User: The target is a DUF1491 family protein.

Target sequence: MSEPRVKAGIWVQMALRLGAADGRPGMLLHRGDEDAGGVLVLLRGRMGVVILSQTRDALGRPAWLRATGPDPVDDARADAYVEKQLRFDPDLWVVEFEAPDYLPPFEGTIL

Starting minibinder: SEEERAEIDRIQDKLALLMRKFFSENGISFEDYMQEIYEALQKLEAGDLSGLQDLADILKEAAEKSGKVSPEKAEAGFKAALKEALQ

This is the structural model for those sequences.
């Protein structure tokens, strides 16, 4: 989010509320920087986990990248990815949603 | 009390969803108002019921600035939806 700025902690709390209301219950796995921390989103379904990371599209607009690829990965692969990212950037927020359709409870472009 | 807190939490989840649905149905960016909506919900969590009027005011402002729905209809729809959700 570049332009109006929502604090990262607020964004995460609102995403969790929307998930709870929308049949995609969520869990905070790691607390990041309240103001400007980035966000990793895990979508958990029957086939495993898809991880979304924040990025920008070709026009510079906020977007989400399927960081682990288009297909769900197992817990070991997901955990390794998250652990690696947190080693390089401990200010990241990490949140997981139960998402049988692999769609997050919030609006946004997924590349 | 624990019962009141649990009821407030349930209402807050419903209110967040109602606000998102209103914004989505009218083509208004929910993220543009997310900070204000969050702060209103925090008032409710602390037991300050003025947070409900804050949410109604946010809807009116969003409707007015967007020009896509009348502020009066937005407020009336919110209050009707809230009354239904509390039953």

Model: Every structure and binding outcome here is predicted by modelling, not measured.

User: Is binding enhanced by a binder with asparagine in place of Arg20, aspartate in place of Glu31 and isoleucine in place of Leu41?

Model: No, it is predicted to be diminished. Originally, Arg20 touches target Leu18, forms a salt bridge with Asp22 and hydrogen-bonds to the Pro105 backbone. Binder Glu31 hydrogen-bonds to target Trp11, and binder Leu41 rests against target Met14. The variant cannot be placed reliably, and no single substitution can be blamed. The starting sequence remains the working design.

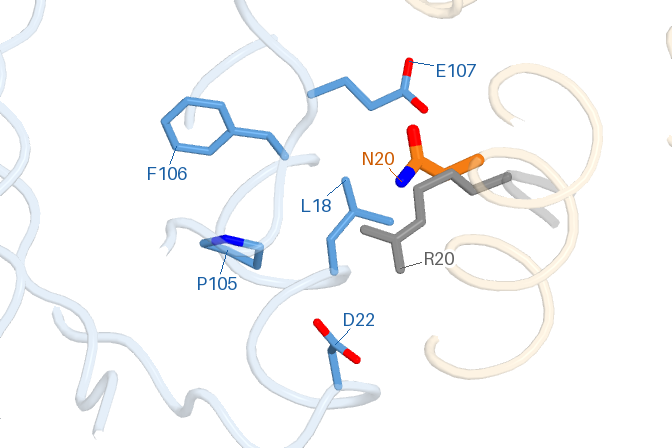
Asparagine (orange) in place of binder Arg20 (gray), near target Leu18, Asp22 and Pro105 (blue). Each close-up shows one of several predicted models, with close polar atoms joined by dashes; a bond that most other predictions lack is treated as absent in the text.

User: Tell me what lysine in place of Tyr38 does to affinity.

Model: It lowers predicted affinity sharply. The tyrosine lies against target Ile10, Gln13 and Met14, while the lysine variant has no dependable bound structure. A flexible, charged side chain probably makes a poor cover for this largely nonpolar patch.

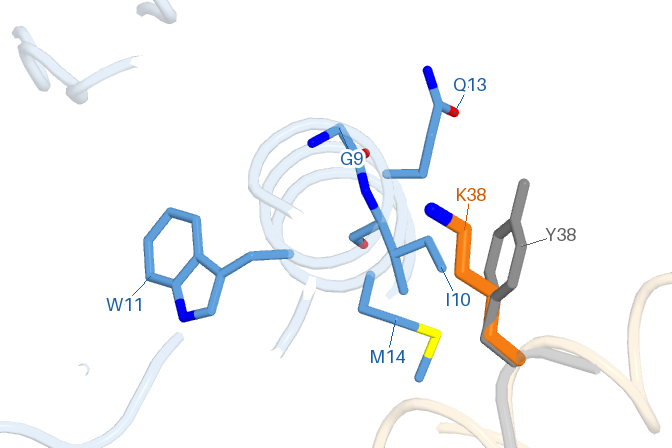
Lysine in place of binder Tyr38, overlaid on the earlier pose beside target Ile10, Gln13 and Met14.

User: State how phenylalanine in place of Glu31 alters the interaction.

Model: The predicted interaction is diminished. Phenylalanine touches target Val6 and Trp11 but cannot make glutamate's hydrogen bond to that tryptophan. The polar contact seems to be worth more than the added nonpolar surface.

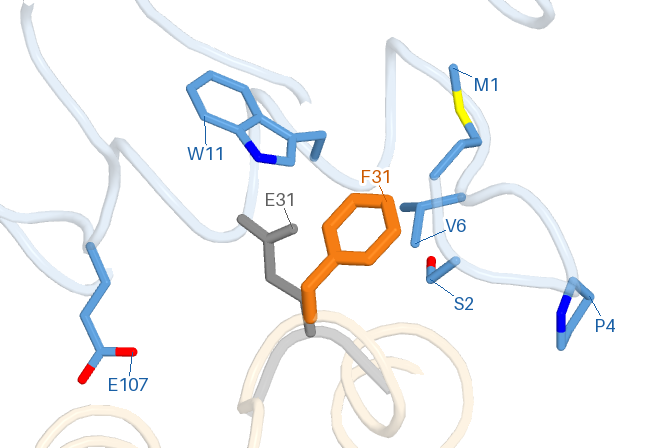
Phenylalanine in place of binder Glu31, near target Val6 and Trp11.

User: How would binding shift with lysine in place of Ser24, isoleucine in place of Asp32 and aspartate in place of Glu45?

Model: It is predicted to stay about the same. Lysine forms a salt bridge with target Glu107, which serine only grazes, and isoleucine reaches target Ser2 from a previously unengaged position. The shorter Asp45, however, loses the salt bridge to target Arg17. The gains and loss may cancel, and none of these substitutions is kept.

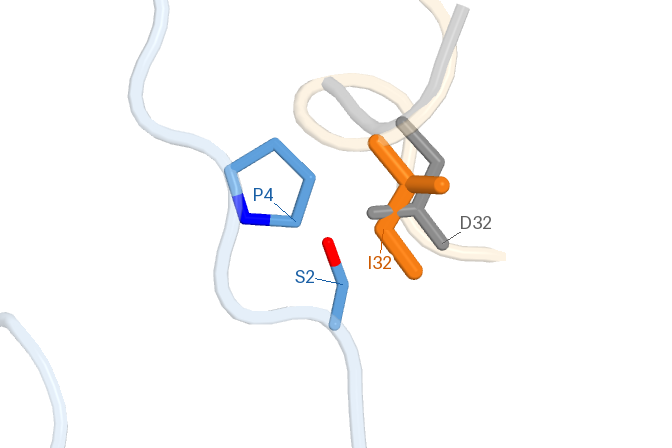
Isoleucine in place of binder Asp32, near target Ser2 and Pro4.

User: Characterise the effect of phenylalanine in place of Tyr38.

Model: Neutral: modelled binding is essentially unaltered. Either ring covers target Ile10, Gln13 and Met14, suggesting that the ring matters more than tyrosine's hydroxyl. The working design keeps tyrosine.

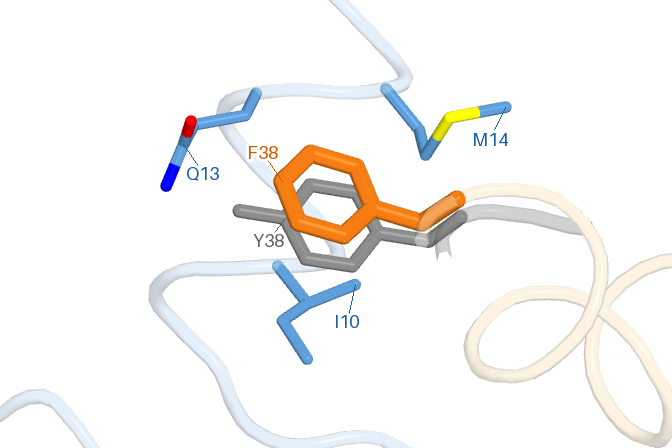
Phenylalanine in place of binder Tyr38, beside target Ile10, Gln13 and Met14.

User: Is binding enhanced by tryptophan in place of Met34, aspartate in place of Glu45 and glutamate in place of Pro71?

Model: No, it is predicted to be greatly diminished. In the working design, Met34 nestles among target Val6, Trp11 and Met14, binder Glu45 pairs with target Arg17, and binder Pro71 makes no lasting contact. Tryptophan may be too bulky for methionine's space, but the variant's placement is uncertain and this round cannot separate the substitutions.

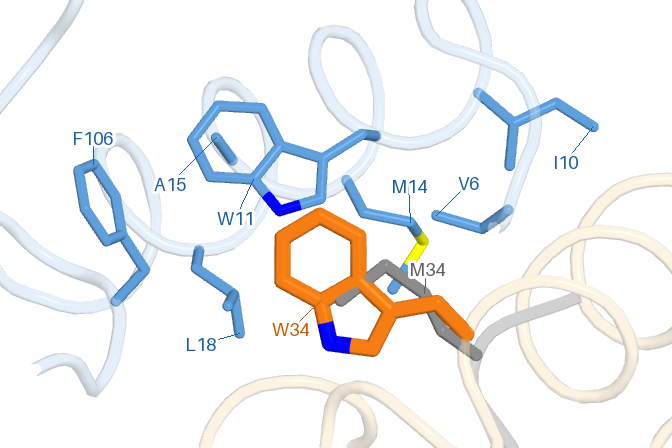
Tryptophan in place of binder Met34, near target Val6, Trp11 and Met14.

User: Tell me what tyrosine in place of Asp13 does to affinity.

Model: It lowers computed affinity. Aspartate forms a salt bridge with target Arg17, and tyrosine replaces that small acid with a large neutral ring. With no trustworthy structure for the variant, either bulk or lost charge could be responsible.

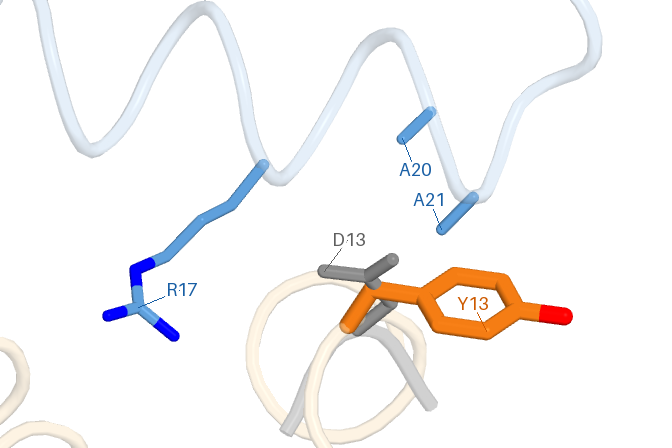
Tyrosine in place of binder Asp13, near target Arg17, Ala20 and Ala21.

User: State how tryptophan in place of Glu45 alters the interaction.

Model: The modelled interaction is diminished. The salt bridge to target Arg17 disappears, and tryptophan finds no stable partner. Aspartate here also loses the bridge, but its accompanying substitutions may have compensated in that round.

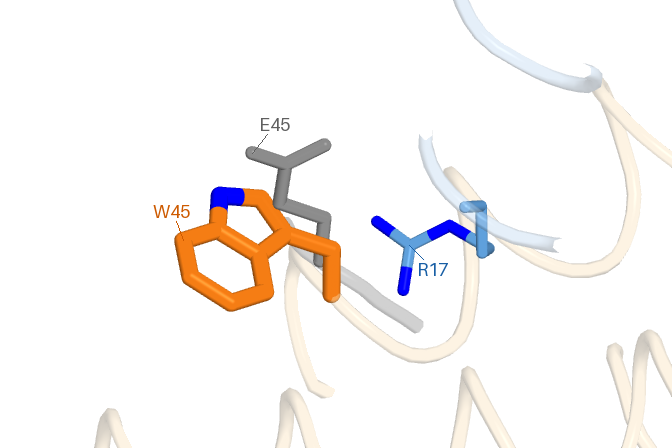
Tryptophan in place of binder Glu45, with target Arg17.

User: How would binding shift if the binder took on glutamine in place of Arg20?

Model: It is predicted to strengthen greatly. Glutamine gives up the salt bridge to target Asp22 but retains the contact with Leu18 and the hydrogen bond to the Pro105 backbone. It also lies against target Glu107 and bonds to its backbone. An amide can both donate and accept hydrogen bonds, and at glutamine's length it seems well matched to this loop. The shorter asparagine may not reach, though it appears only alongside other substitutions. Gln20 enters the working design.

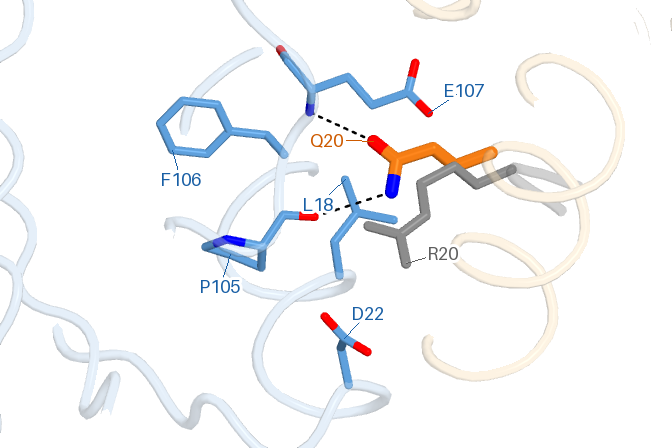
Glutamine in place of binder Arg20, near target Leu18, Asp22, Pro105 and Glu107.

User: Characterise the effect of glutamine in place of Asp9, tryptophan in place of Met34 and methionine in place of Tyr38.

Model: Strongly unfavourable: predicted binding suffers badly. Asp9 only brushes target Arg17, whereas binder Met34 and Tyr38 together cover target Val6, Ile10, Trp11, Gln13 and Met14. Disturbing that cover is a plausible cause, although no reliable complex emerges to show it.

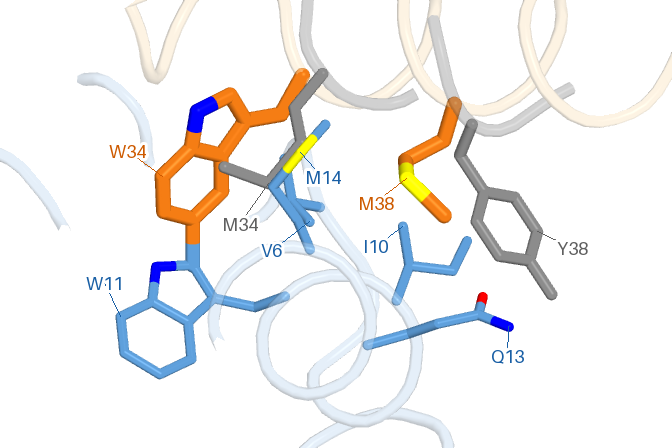
Tryptophan and methionine in place of binder Met34 and Tyr38, respectively, near target Val6, Ile10, Trp11 and Met14.

User: Is binding enhanced by leucine in place of Gln12?

Model: Yes, it is predicted to be enhanced. Both side chains lean on target Arg17, but leucine may better suit the hydrocarbon stretch of that arginine. Elsewhere, binder Asp13 gains contact with target Ala21, and binder Glu45 recovers a salt bridge to target Arg17 that is missing from the preceding working design. Leu12 is carried forward.

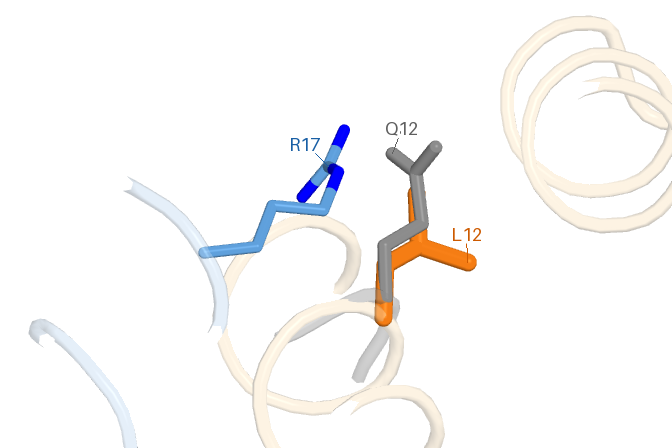
Leucine in place of binder Gln12, beside target Arg17.

User: Tell me what tyrosine in place of Asp13 does to affinity in this working design.

Model: It lowers predicted affinity steeply. Aspartate sits against target Arg17, Ala20 and Ala21, forming a salt bridge with the arginine. Tyrosine touches only the arginine, the binder shifts, and its Leu12 loses contact with target Arg17. The ring appears too large to sit so close to the target helix.

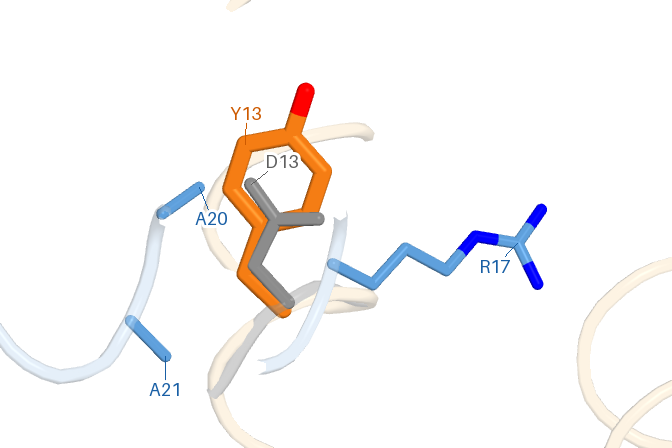
Tyrosine in place of binder Asp13, with target Arg17, Ala20 and Ala21.

User: State how lysine in place of Ala16, glutamate in place of Tyr38 and glutamine in place of Glu45 alter the interaction.

Model: The computed interaction is greatly diminished. Ala16 skims target Met14, Arg17 and Leu18, so lysine could bring crowding and charge repulsion. Glutamate removes the ring that covers target Ile10, Gln13 and Met14, along with a hydrogen bond to Gln13, and glutamine cannot form a salt bridge with target Arg17. Any of these could contribute, and the variant's bound arrangement is unresolved.

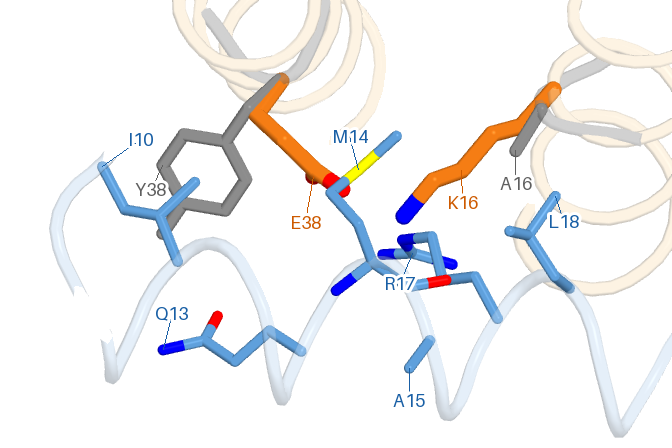
Glutamate in place of binder Tyr38 and lysine in place of Ala16, overlaid on the earlier pose near target Ile10, Met14 and Arg17.

User: How would binding shift with only methionine in place of Tyr38?

Model: It is expected to weaken. Methionine still touches target Ile10, Gln13 and Met14, but the hydrogen bond to Gln13 goes, and binder Leu41 leaves target Met14. New contacts from binder Asp9 to target Arg17, and from binder Gln35 to target Lys7 and Ile10, do not make up the difference. Since phenylalanine is tolerated, the missing ring is a likelier cause than the missing hydrogen bond.

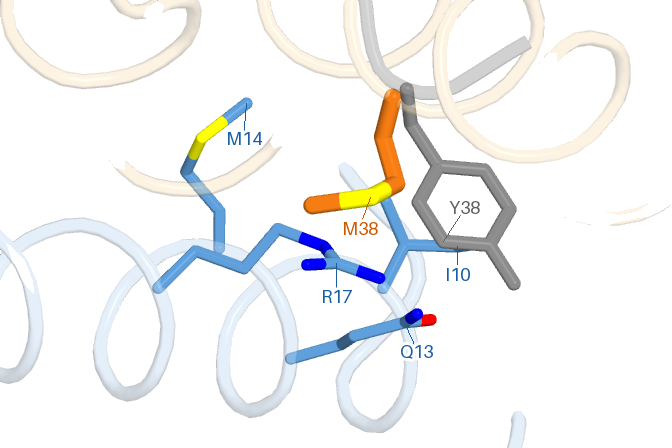
Methionine in place of binder Tyr38, near target Ile10, Gln13 and Met14.

User: Characterise the effect of asparagine in place of Asp13.

Model: Neutral: predicted binding hardly changes. Asparagine trades the salt bridge to target Arg17 for a hydrogen bond and stays against Arg17 and Ala20, though not Ala21. Set beside the tyrosine rounds, this suggests that small size and polarity matter more than charge. The binder keeps Asp13.

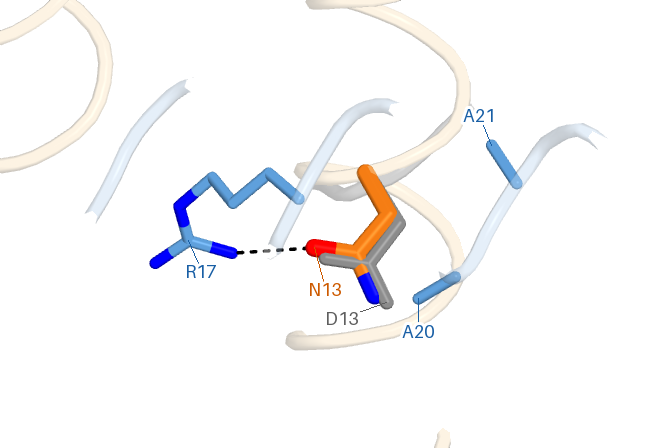
Asparagine in place of binder Asp13, near target Arg17, Ala20 and Ala21.

User: Is binding enhanced by proline in place of Asp9?

Model: No, it is predicted to be essentially unaltered. Both residues only graze target Arg17. Binder Asp13 loses contact with target Ala21, and binder Ser24 loses a hydrogen bond to target Glu107, apparently at little cost. Proline often disrupts helices, yet seems tolerated at this edge of the interface. It is not retained.

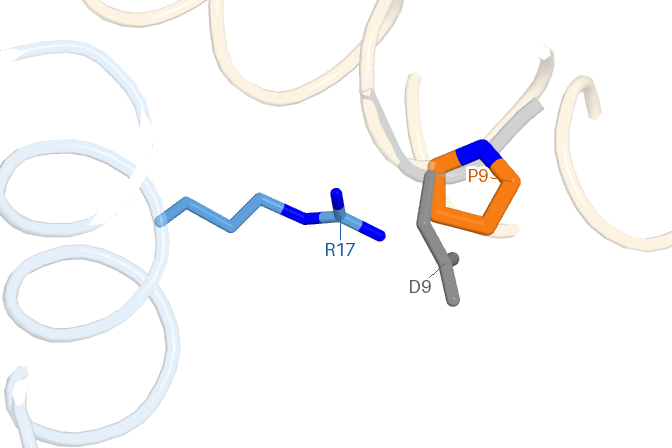
Proline in place of binder Asp9, with target Arg17.

User: Tell me what threonine in place of Met34 does to affinity.

Model: It lowers modelled affinity sharply. Threonine still meets target Val6 and Met14 but no longer reaches Trp11. Binder Ile37 picks up contact with target Met14, while binder Asp13 loses target Ala21. The short, polar side chain probably underfills the nonpolar space that methionine occupies.

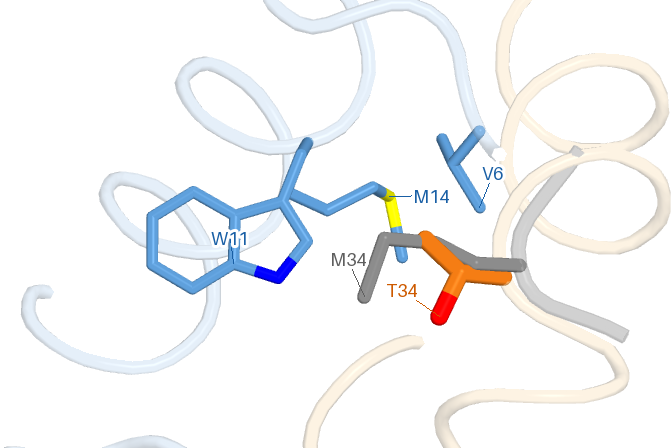
Threonine in place of binder Met34, near target Val6, Trp11 and Met14.

User: State how histidine in place of Asn26, glutamate in place of Gln35 and phenylalanine in place of Leu41 alter the interaction.

Model: The predicted interaction is enhanced. Position 26 has no consistent target contact before or after. Where glutamine makes only glancing contact, Glu35 settles against target Val6 and Ile10 and hydrogen-bonds to the Lys7 backbone. Binder Phe41 keeps leucine's contact with target Met14 and extends to Arg17. Binder Asp9 also gains a salt bridge to that arginine, while binder Asp13 loses target Ala21. Fuller packing at positions 35 and 41 may explain the gain, but no substitution is tested alone. All three join the working design.

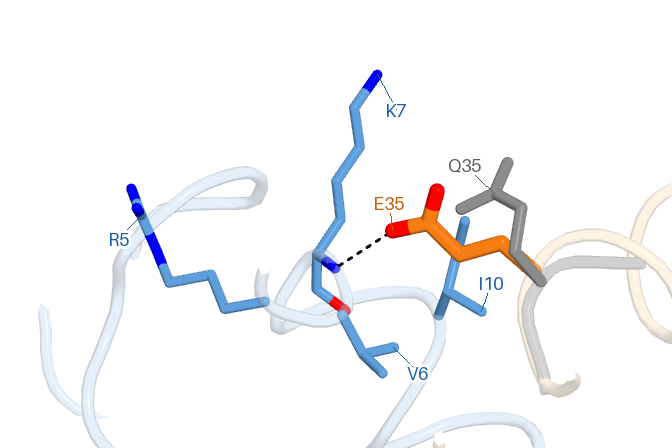
Glutamate in place of binder Gln35, near target Val6, Lys7 and Ile10.

User: How would binding shift with phenylalanine in place of Leu17?

Model: It is expected to shift very little. Leucine touches target Leu18, Ala21 and Asp22, and phenylalanine keeps only Ala21 and Asp22. The larger ring seems to offer no advantage, so leucine stays.

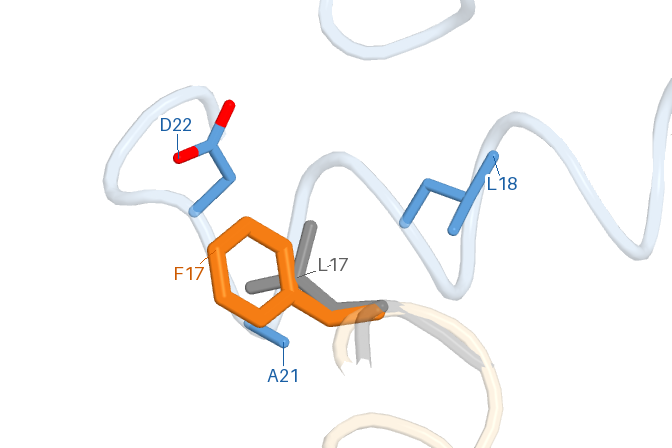
Phenylalanine in place of binder Leu17, near target Leu18, Ala21 and Asp22.

User: Which design ranks highest overall?

Model: The working design carrying Leu12, Gln20, His26, Glu35 and Phe41, which is predicted to bind far better than the starting sequence, with a confidently modelled interface.

Its sequence: SEEERAEIDRILDKLALLMQKFFSEHGISFEDYMEEIYEAFQKLEAGDLSGLQDLADILKEAAEKSGKVSPEKAEAGFKAALKEALQ

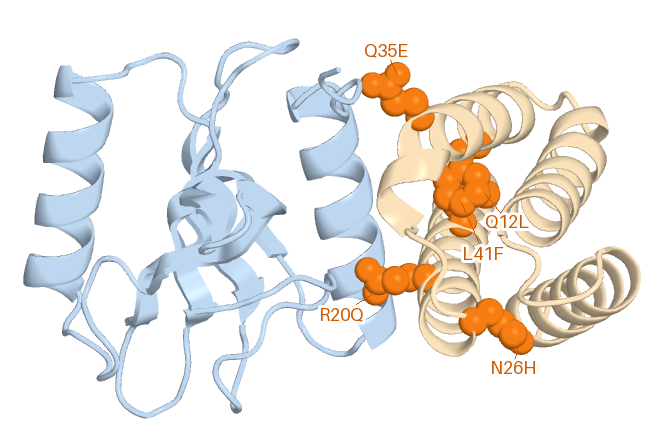
The whole final complex, with the target pale blue, the binder pale orange and side chains that differ from the start as orange spheres.

User: What does this target want from a binder?

Model: The predictions favour a close nonpolar cover over target Val6, Ile10, Trp11 and Met14. The binder's second helix supplies it through a long, flexible methionine at 34 and an aromatic ring at 38, supported by Phe30. Binder Glu35 and Phe41 extend that surface, though they are favoured only as part of a group, and Glu31 adds a hydrogen bond to target Trp11.

Around target Arg17, they favour both packing and polar partners: leucine at binder position 12, a small aspartate or asparagine at 13, and glutamate at 45. At binder position 20, they strongly prefer glutamine to arginine, with its amide bonding to the backbone of target Pro105 and Glu107.

They disfavour a bulky ring at binder positions 13, 31 or 45, threonine at 34, and lysine or methionine at 38. Tryptophan at 34 and glutamate at 38 also look worth avoiding, although that evidence comes only from combined substitutions.